The starting design was a 67-residue minibinder whose three helices lay against a largely helical surface of a DUF2267 domain-containing protein from Rhizobiaceae.

Target sequence: MSDLVTRVTENVGIAPAQAEKAIGMMLGFLQREAADGPVARMIEATPGAAELVARFNGEGKSGGLLGKIVGAFGGGVMALGQQLMSEGLSMGEITALAKEVIAYGKEHAGEDTVNEVIDSVPGLRQFV

Starting design: SRLRAAQAFLSRELSEFKDFTRRNYGDEAPEKLALLNQIDVDEIDDLNTIARILFLMLSVKAAVANQ

Folding the sequences together gives this model.
Amino acid sequence: MSDLVTRVTENVGIAPAQAEKAIGMMLGFLQREAADGPVARMIEATPGAAELVARFNGEGKSGGLLGKIVGAFGGGVMALGQQLMSEGLSMGEITALAKEVIAYGKEHAGEDTVNEVIDSVPGLRQFV
Amino acid sequence: SRLRAAQAFLSRELSEFKDFTRRNYGDEAPEKLALLNQIDVDEIDDLNTIARILFLMLSVKAAVANQ
């Protein structure tokens, strides 16, 4: 359905339902953590993105000791990674997912907008 | 066994990560160490949980190195 979901499914090699959830979790993360204006523009320009964010916003919250440790060390990209691993993604798949979402965002919202998003989130540049 | 080897590896990496935490977080280190000290490696019986803790420690080191 969404071209982004298709690209992630094929290029990362995960199931479509898994891809939809992972994309929504990642975009929801960006909404919470990155600069608000550029993220809003990226989501608005990306077909299907707003629906995935709405469906999966708030998914993958960690509890217990690991959640407390992630929070104590600053959360952010670490929290997203933990949430995606809890959904069954390997580190390689998470890296590939991040690169596909960023590439797709650049195609639809422009490189400047997406670079603003990346630069506003500590540690994200390392994975894209 | 793979689990025992993974636990041994995690135990060494966790010990080093506590030292890393002492070196890098100043007055914030005690609270972080208190949480890390609650990790009981011998009670972790699942490779996915070990991998998640290792990923957490690697991610923190990478974030600090990038500052």

All structures and binding outcomes described here were predicted by computation, and none was measured.

The binder's first helix gathered Phe17, Thr21 and Tyr25 around target Phe73. Its second helix and the following loop covered the target from Leu65 to Phe73, while its third helix reached across to target Met78, Gln82, Met85 and Met91. Each mutant was made from, and compared with, the best binder so far, termed the template.

The first mutant was K32V+L56F. Binder Lys32, in the second helix, had touched target Ala72 and Phe73 and hydrogen-bonded to the Ala72 backbone, while Leu56, in the third, had rested on target Ile69 and Val70. The predictions suggested that this mutant might well bind far less avidly. It could not be placed reliably on the target, and neither substitution could be blamed individually.

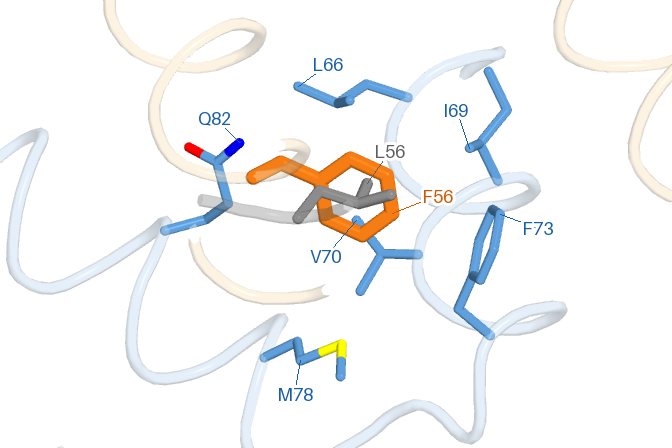
L56F beside target Ile69, Val70, Phe73 and Met78, with the old side chain gray, the new one orange and target residues blue. In every panel, a dashed line is a polar contact in that particular model; the discussion ignores those that don't recur across predictions.

F17V replaced a first-helix ring that had leaned on target Phe73. The predicted result was poorer binding. No dependable binding mode emerged, perhaps because valine was too short to cover the target's ring.

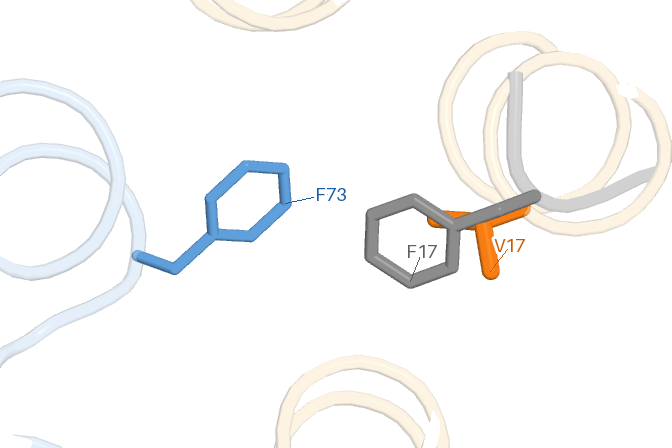
F17V, overlaid on the template's pose, with target Phe73.

K32R+L36A altered both the lysine at target Ala72 and its second-helix neighbour Leu36, which had contacted target Ile69 and Phe73. Our model estimated that the pair greatly diminished binding. The binder's position became uncertain. A disturbed hydrogen bond or lost nonpolar surface could have been responsible, but the two were not separated.

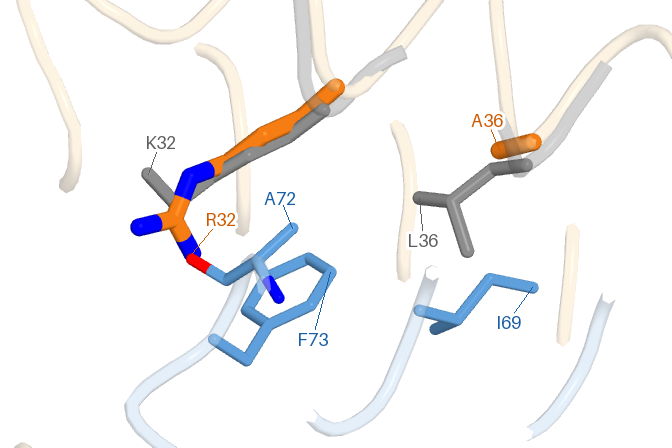
K32R+L36A, overlaid on the template's pose, with target Ile69, Ala72 and Phe73.

R52F exchanged a third-helix arginine that had touched target Leu66 and Ser86 and hydrogen-bonded to Gln82. With this substitution, the binder was expected to bind more avidly, and it became the template. The ring settled among target Leu66, Val70, Met78, Gly81, Gln82, Met85 and Met91, a mostly nonpolar pocket that probably suited it better than a charge. Binder Asn48 also gained contact with target Ser90 and a hydrogen bond to the Met91 backbone, and binder Phe55 reached target Met78.

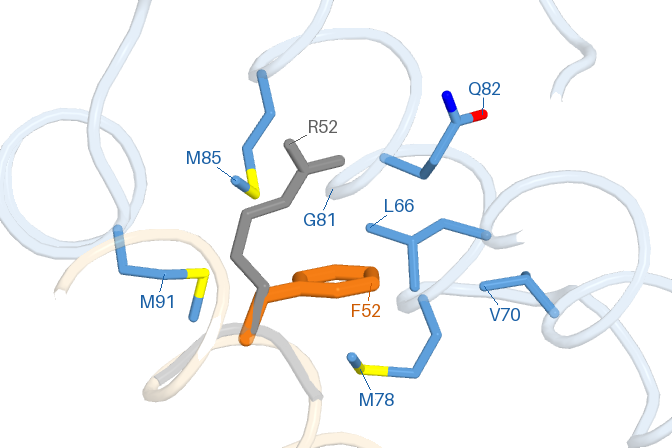
R52F, with the old binder overlaid on the new pose, among target Leu66, Val70, Met78, Met85 and Met91.

F52A trimmed that pocket-bound ring to a methyl group. On balance, the prediction was for poorer binding. Alanine met only target Gln82 and Ser86, and the contacts just gained by binder Asn48 and Phe55 disappeared, suggesting that the ring had seated the surrounding helix as well.

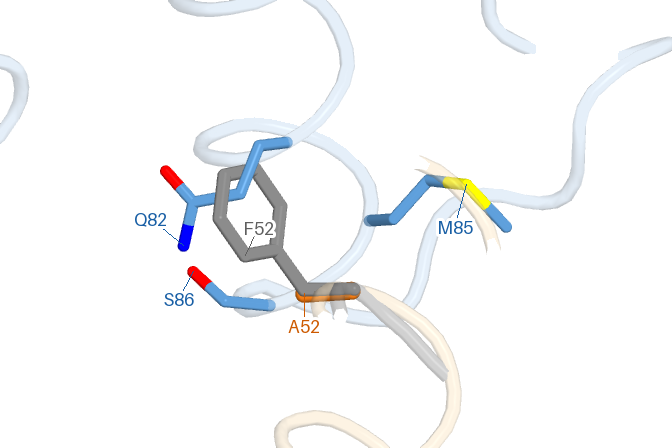
F52A, with the old binder overlaid on the new pose, beside target Gln82, Met85 and Ser86.

F17I returned to the first-helix contact with target Phe73. Our model estimated that binding was essentially unchanged, and the template was kept. Isoleucine made no persistent contact, and binder Thr21 also parted from the target's ring. This contact thus seemed dispensable here, although the contrast with valine could have reflected either the side chain or the newer template.

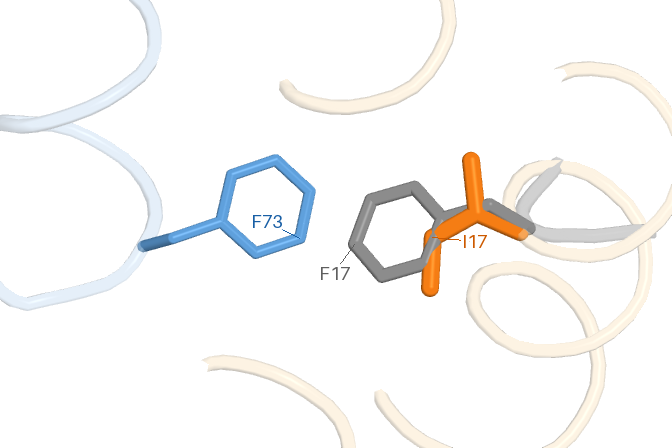
F17I near target Phe73.

F55D put a carboxylate in the third helix, where phenylalanine had lain against target Met78, Met91 and Phe127. As modelled, the mutant seemed likely to bind far less avidly. Aspartate found no lasting partner, binder Asn48 lost its hold on the target loop, and binder Phe52 left target Met78. A short, charged group was presumably costly to bury against this nonpolar patch.

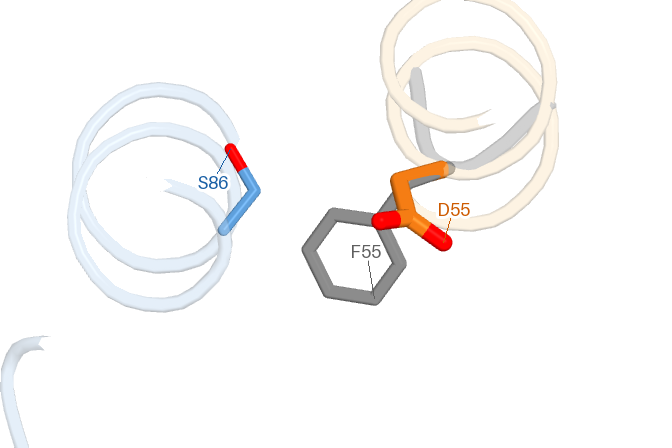
F55D, with the old binder overlaid on the new pose, near target Ser86.

T49V changed a third-helix threonine that only grazed target Leu66 and Met85. The computed outcome was unaffected binding, so threonine stayed. Valine brushed the same residues, as might be expected of a similarly shaped side chain at the rim of the interface.

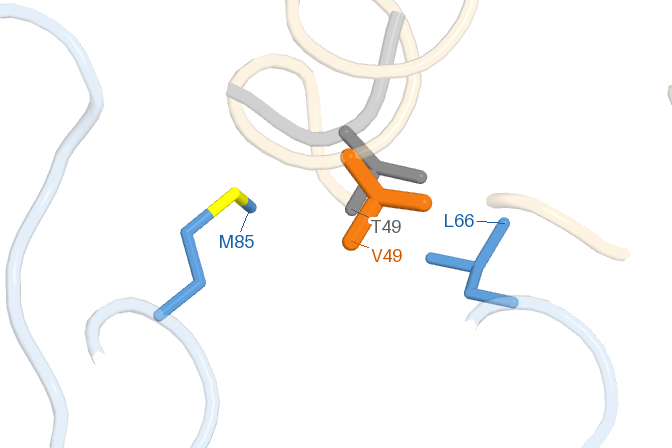
T49V beside target Leu66 and Met85.

L36Q introduced an amide where leucine had covered target Ile69 and Phe73. By our model's estimate, binding was sharply diminished. No reliable complex was obtained, and one plausible cause was the cost of stripping water from a polar group between hydrophobic side chains.

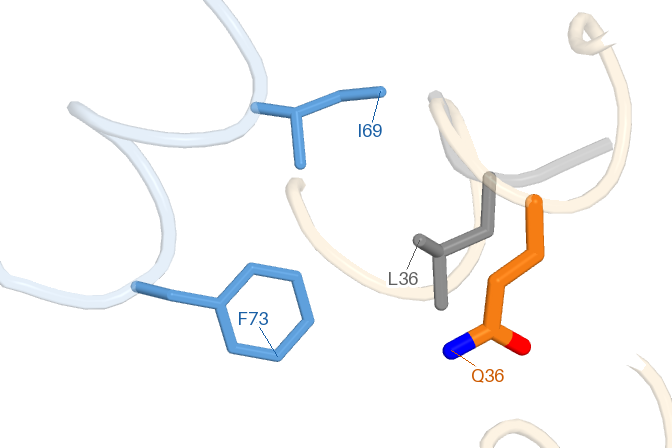
L36Q, overlaid on the template's pose, with target Ile69 and Phe73.

L56F was next made alone, at a leucine that now touched target Val70 and Met78. The binder was predicted to bind more avidly, and the substitution was carried forward. Phenylalanine kept those partners and added target Ile69 and Phe73, apparently filling the space more completely. The first mutant's decline might therefore have come from K32V, or from a template that still held Arg52.

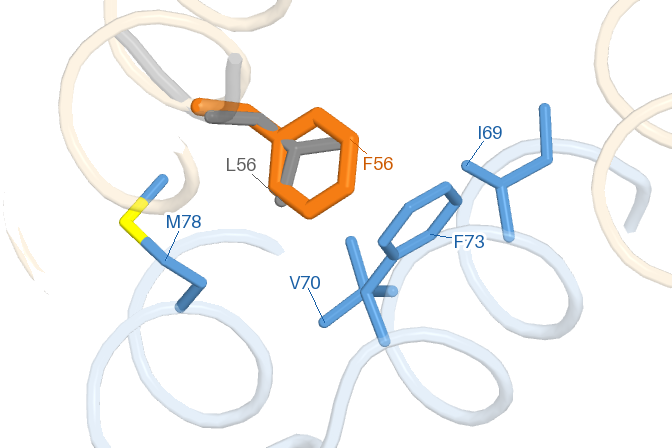
L56F among target Ile69, Val70, Phe73 and Met78.

I44T+F55I changed a loop isoleucine with no stable target contact, together with the ring facing target Met78, Met91 and Phe127. The net prediction was improved binding, and both substitutions entered the template. Binder Thr44 remained off the interface, Ile55 kept the ring's partners, and Asn48 gained a hydrogen bond to the backbone of target Leu89. Position 55 apparently did not need to be aromatic, although neither substitution could be credited alone.

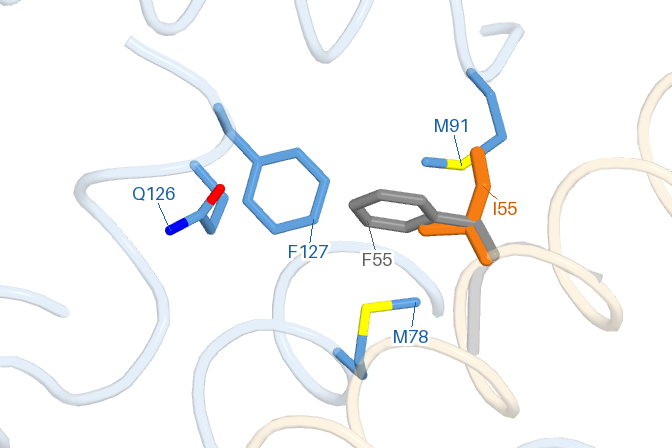
F55I beside target Met78, Met91, Gln126 and Phe127.

T21I replaced a first-helix threonine lying against target Phe73. Our model estimated no appreciable change in binding, and the template stood. Isoleucine met the same ring, while binder Leu36 lost it and Asn48 lost its hydrogen bonds to the target backbone. The added hydrophobic surface seemed to bring no net benefit.

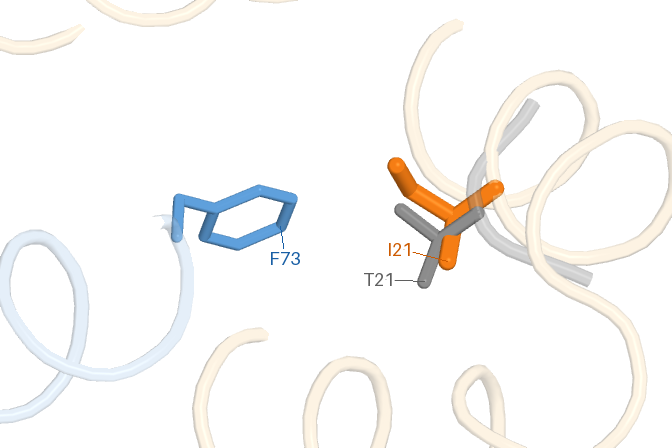
T21I beside target Phe73.

N48I removed the third-helix amide that had touched target Ser90 and hydrogen-bonded to the backbone of Leu89 and Met91. The computation indicated that the binder might well bind far less avidly. Its placement was no longer trustworthy. Isoleucine's side chain could not form those bonds, but T21I had lost them without penalty, so a poor fit of the branched, nonpolar group against the loop may also have mattered.

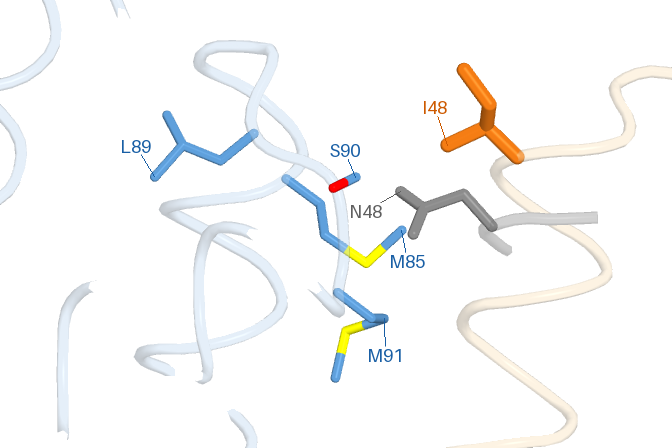
N48I near target Met85, Leu89, Ser90 and Met91.

S59Q lengthened a third-helix residue that had touched only target Met78. The predicted effect was improved binding, and this mutant became the template. Glutamine kept that contact, reached target Phe127 and hydrogen-bonded to the backbone of target Gly123. Its reach and polar tip probably outweighed the loss of the bond between binder Asn48 and target Leu89.

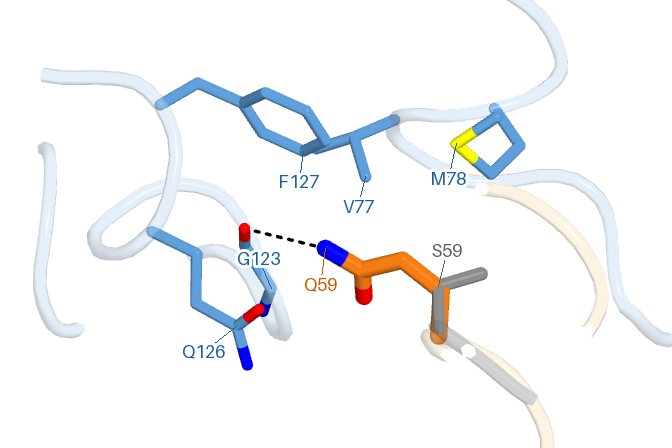
S59Q among target Val77, Met78, Gly123, Gln126 and Phe127.

F52P placed proline where the ring had occupied the pocket between target Leu66, Met78 and Met91. Our model estimated that it greatly diminished binding. The binder shifted, proline only skimmed target Leu66 and Gln82, and binder Asn48 and Ile55 lost contacts. Proline probably both emptied the pocket, as alanine had, and strained the helix.

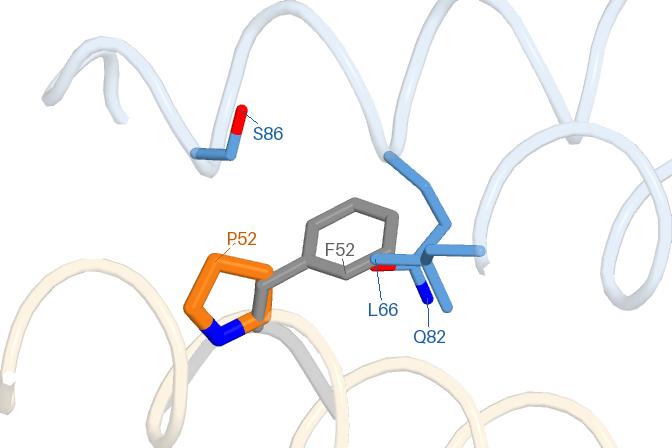
F52P, with the old binder overlaid on the new pose, near target Leu66, Gln82 and Ser86.

L36A, now on its own, shortened the leucine resting on target Ile69 and Phe73. The binder was expected to bind much as before, and leucine was retained. Alanine had no consistent contact. Binder Ala51 gained target Met91, which Asn48 and Ile55 lost, and binder Lys32 no longer packed against target Ala72. The contacts did not explain this tolerance. A small nonpolar residue may have been less disruptive than glutamine, or the remodelled third helix may have made this position less important.

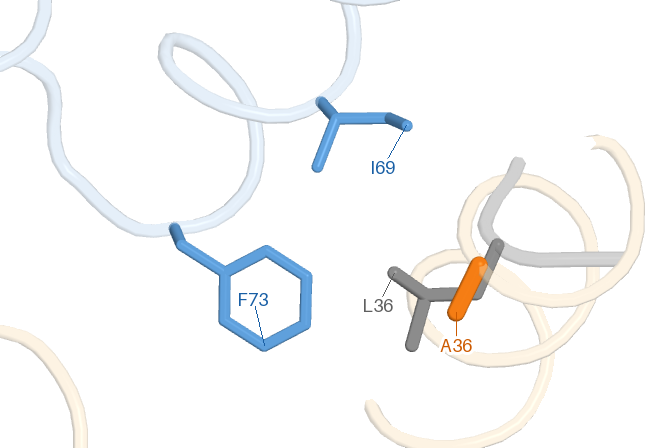
L36A beside target Ile69 and Phe73.

Q59K put a positive charge in place of the amide that had touched target Met78 and Phe127 and bonded to Gly123. The computed verdict was much poorer binding. Lysine retained only target Phe127, suggesting that length alone was insufficient and that this partly nonpolar site preferred a neutral hydrogen-bonding group.

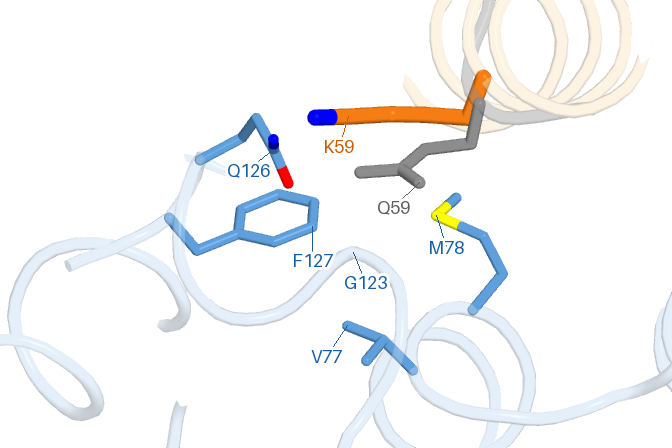
Q59K among target Val77, Met78, Gly123, Gln126 and Phe127.

R12K exchanged a first-helix arginine that had no regular contact with the target. Our model estimated that it did not change binding, and it was not adopted. Lysine likewise stayed clear of the interface and preserved the charge, which probably explained the result.

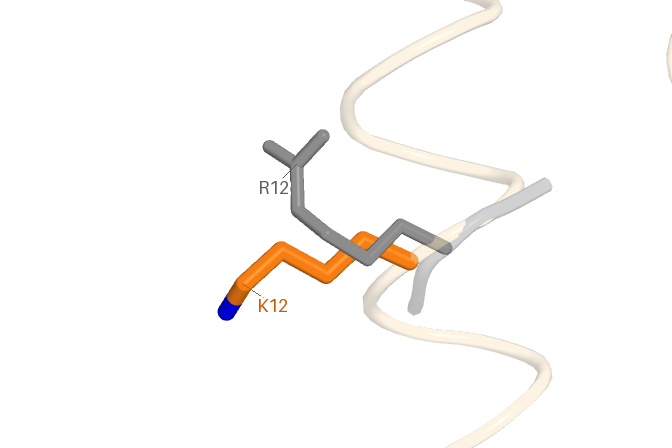
R12K, with no target residue close enough to be drawn.

The best design overall was the template established by S59Q. It carried I44T+R52F+F55I+L56F+S59Q, had a confidently modelled interface, and was predicted to bind far better than the starting design.

Final design: SRLRAAQAFLSRELSEFKDFTRRNYGDEAPEKLALLNQIDVDETDDLNTIAFILIFMLQVKAAVANQ

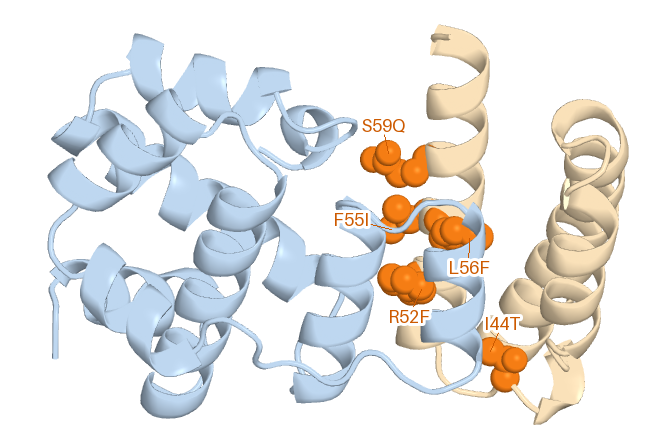
The final complex, with the target pale blue, the binder pale orange and the side chains that differ from the start as orange spheres.

Taken together, the predictions favored a binder whose third helix presented a hydrophobic face to the target's methionine-rich surface. That meant phenylalanine at binder position 52 to fill the pocket, another at 56 to span target Ile69 to Met78, and a bulky nonpolar residue such as isoleucine at 55. Neutral amides were favored at either end, with Asn48 meeting the target backbone at Met91 and Gln59 meeting it at Gly123. Around target Ile69 and Phe73, nonpolar residues at binder positions 17 and 36 were suitable, with some latitude in size on later templates. The predictions disfavored alanine or proline at 52, aspartate at 55, lysine at 59, isoleucine at 48, glutamine at 36 and, at least in the starting design, valine at 17.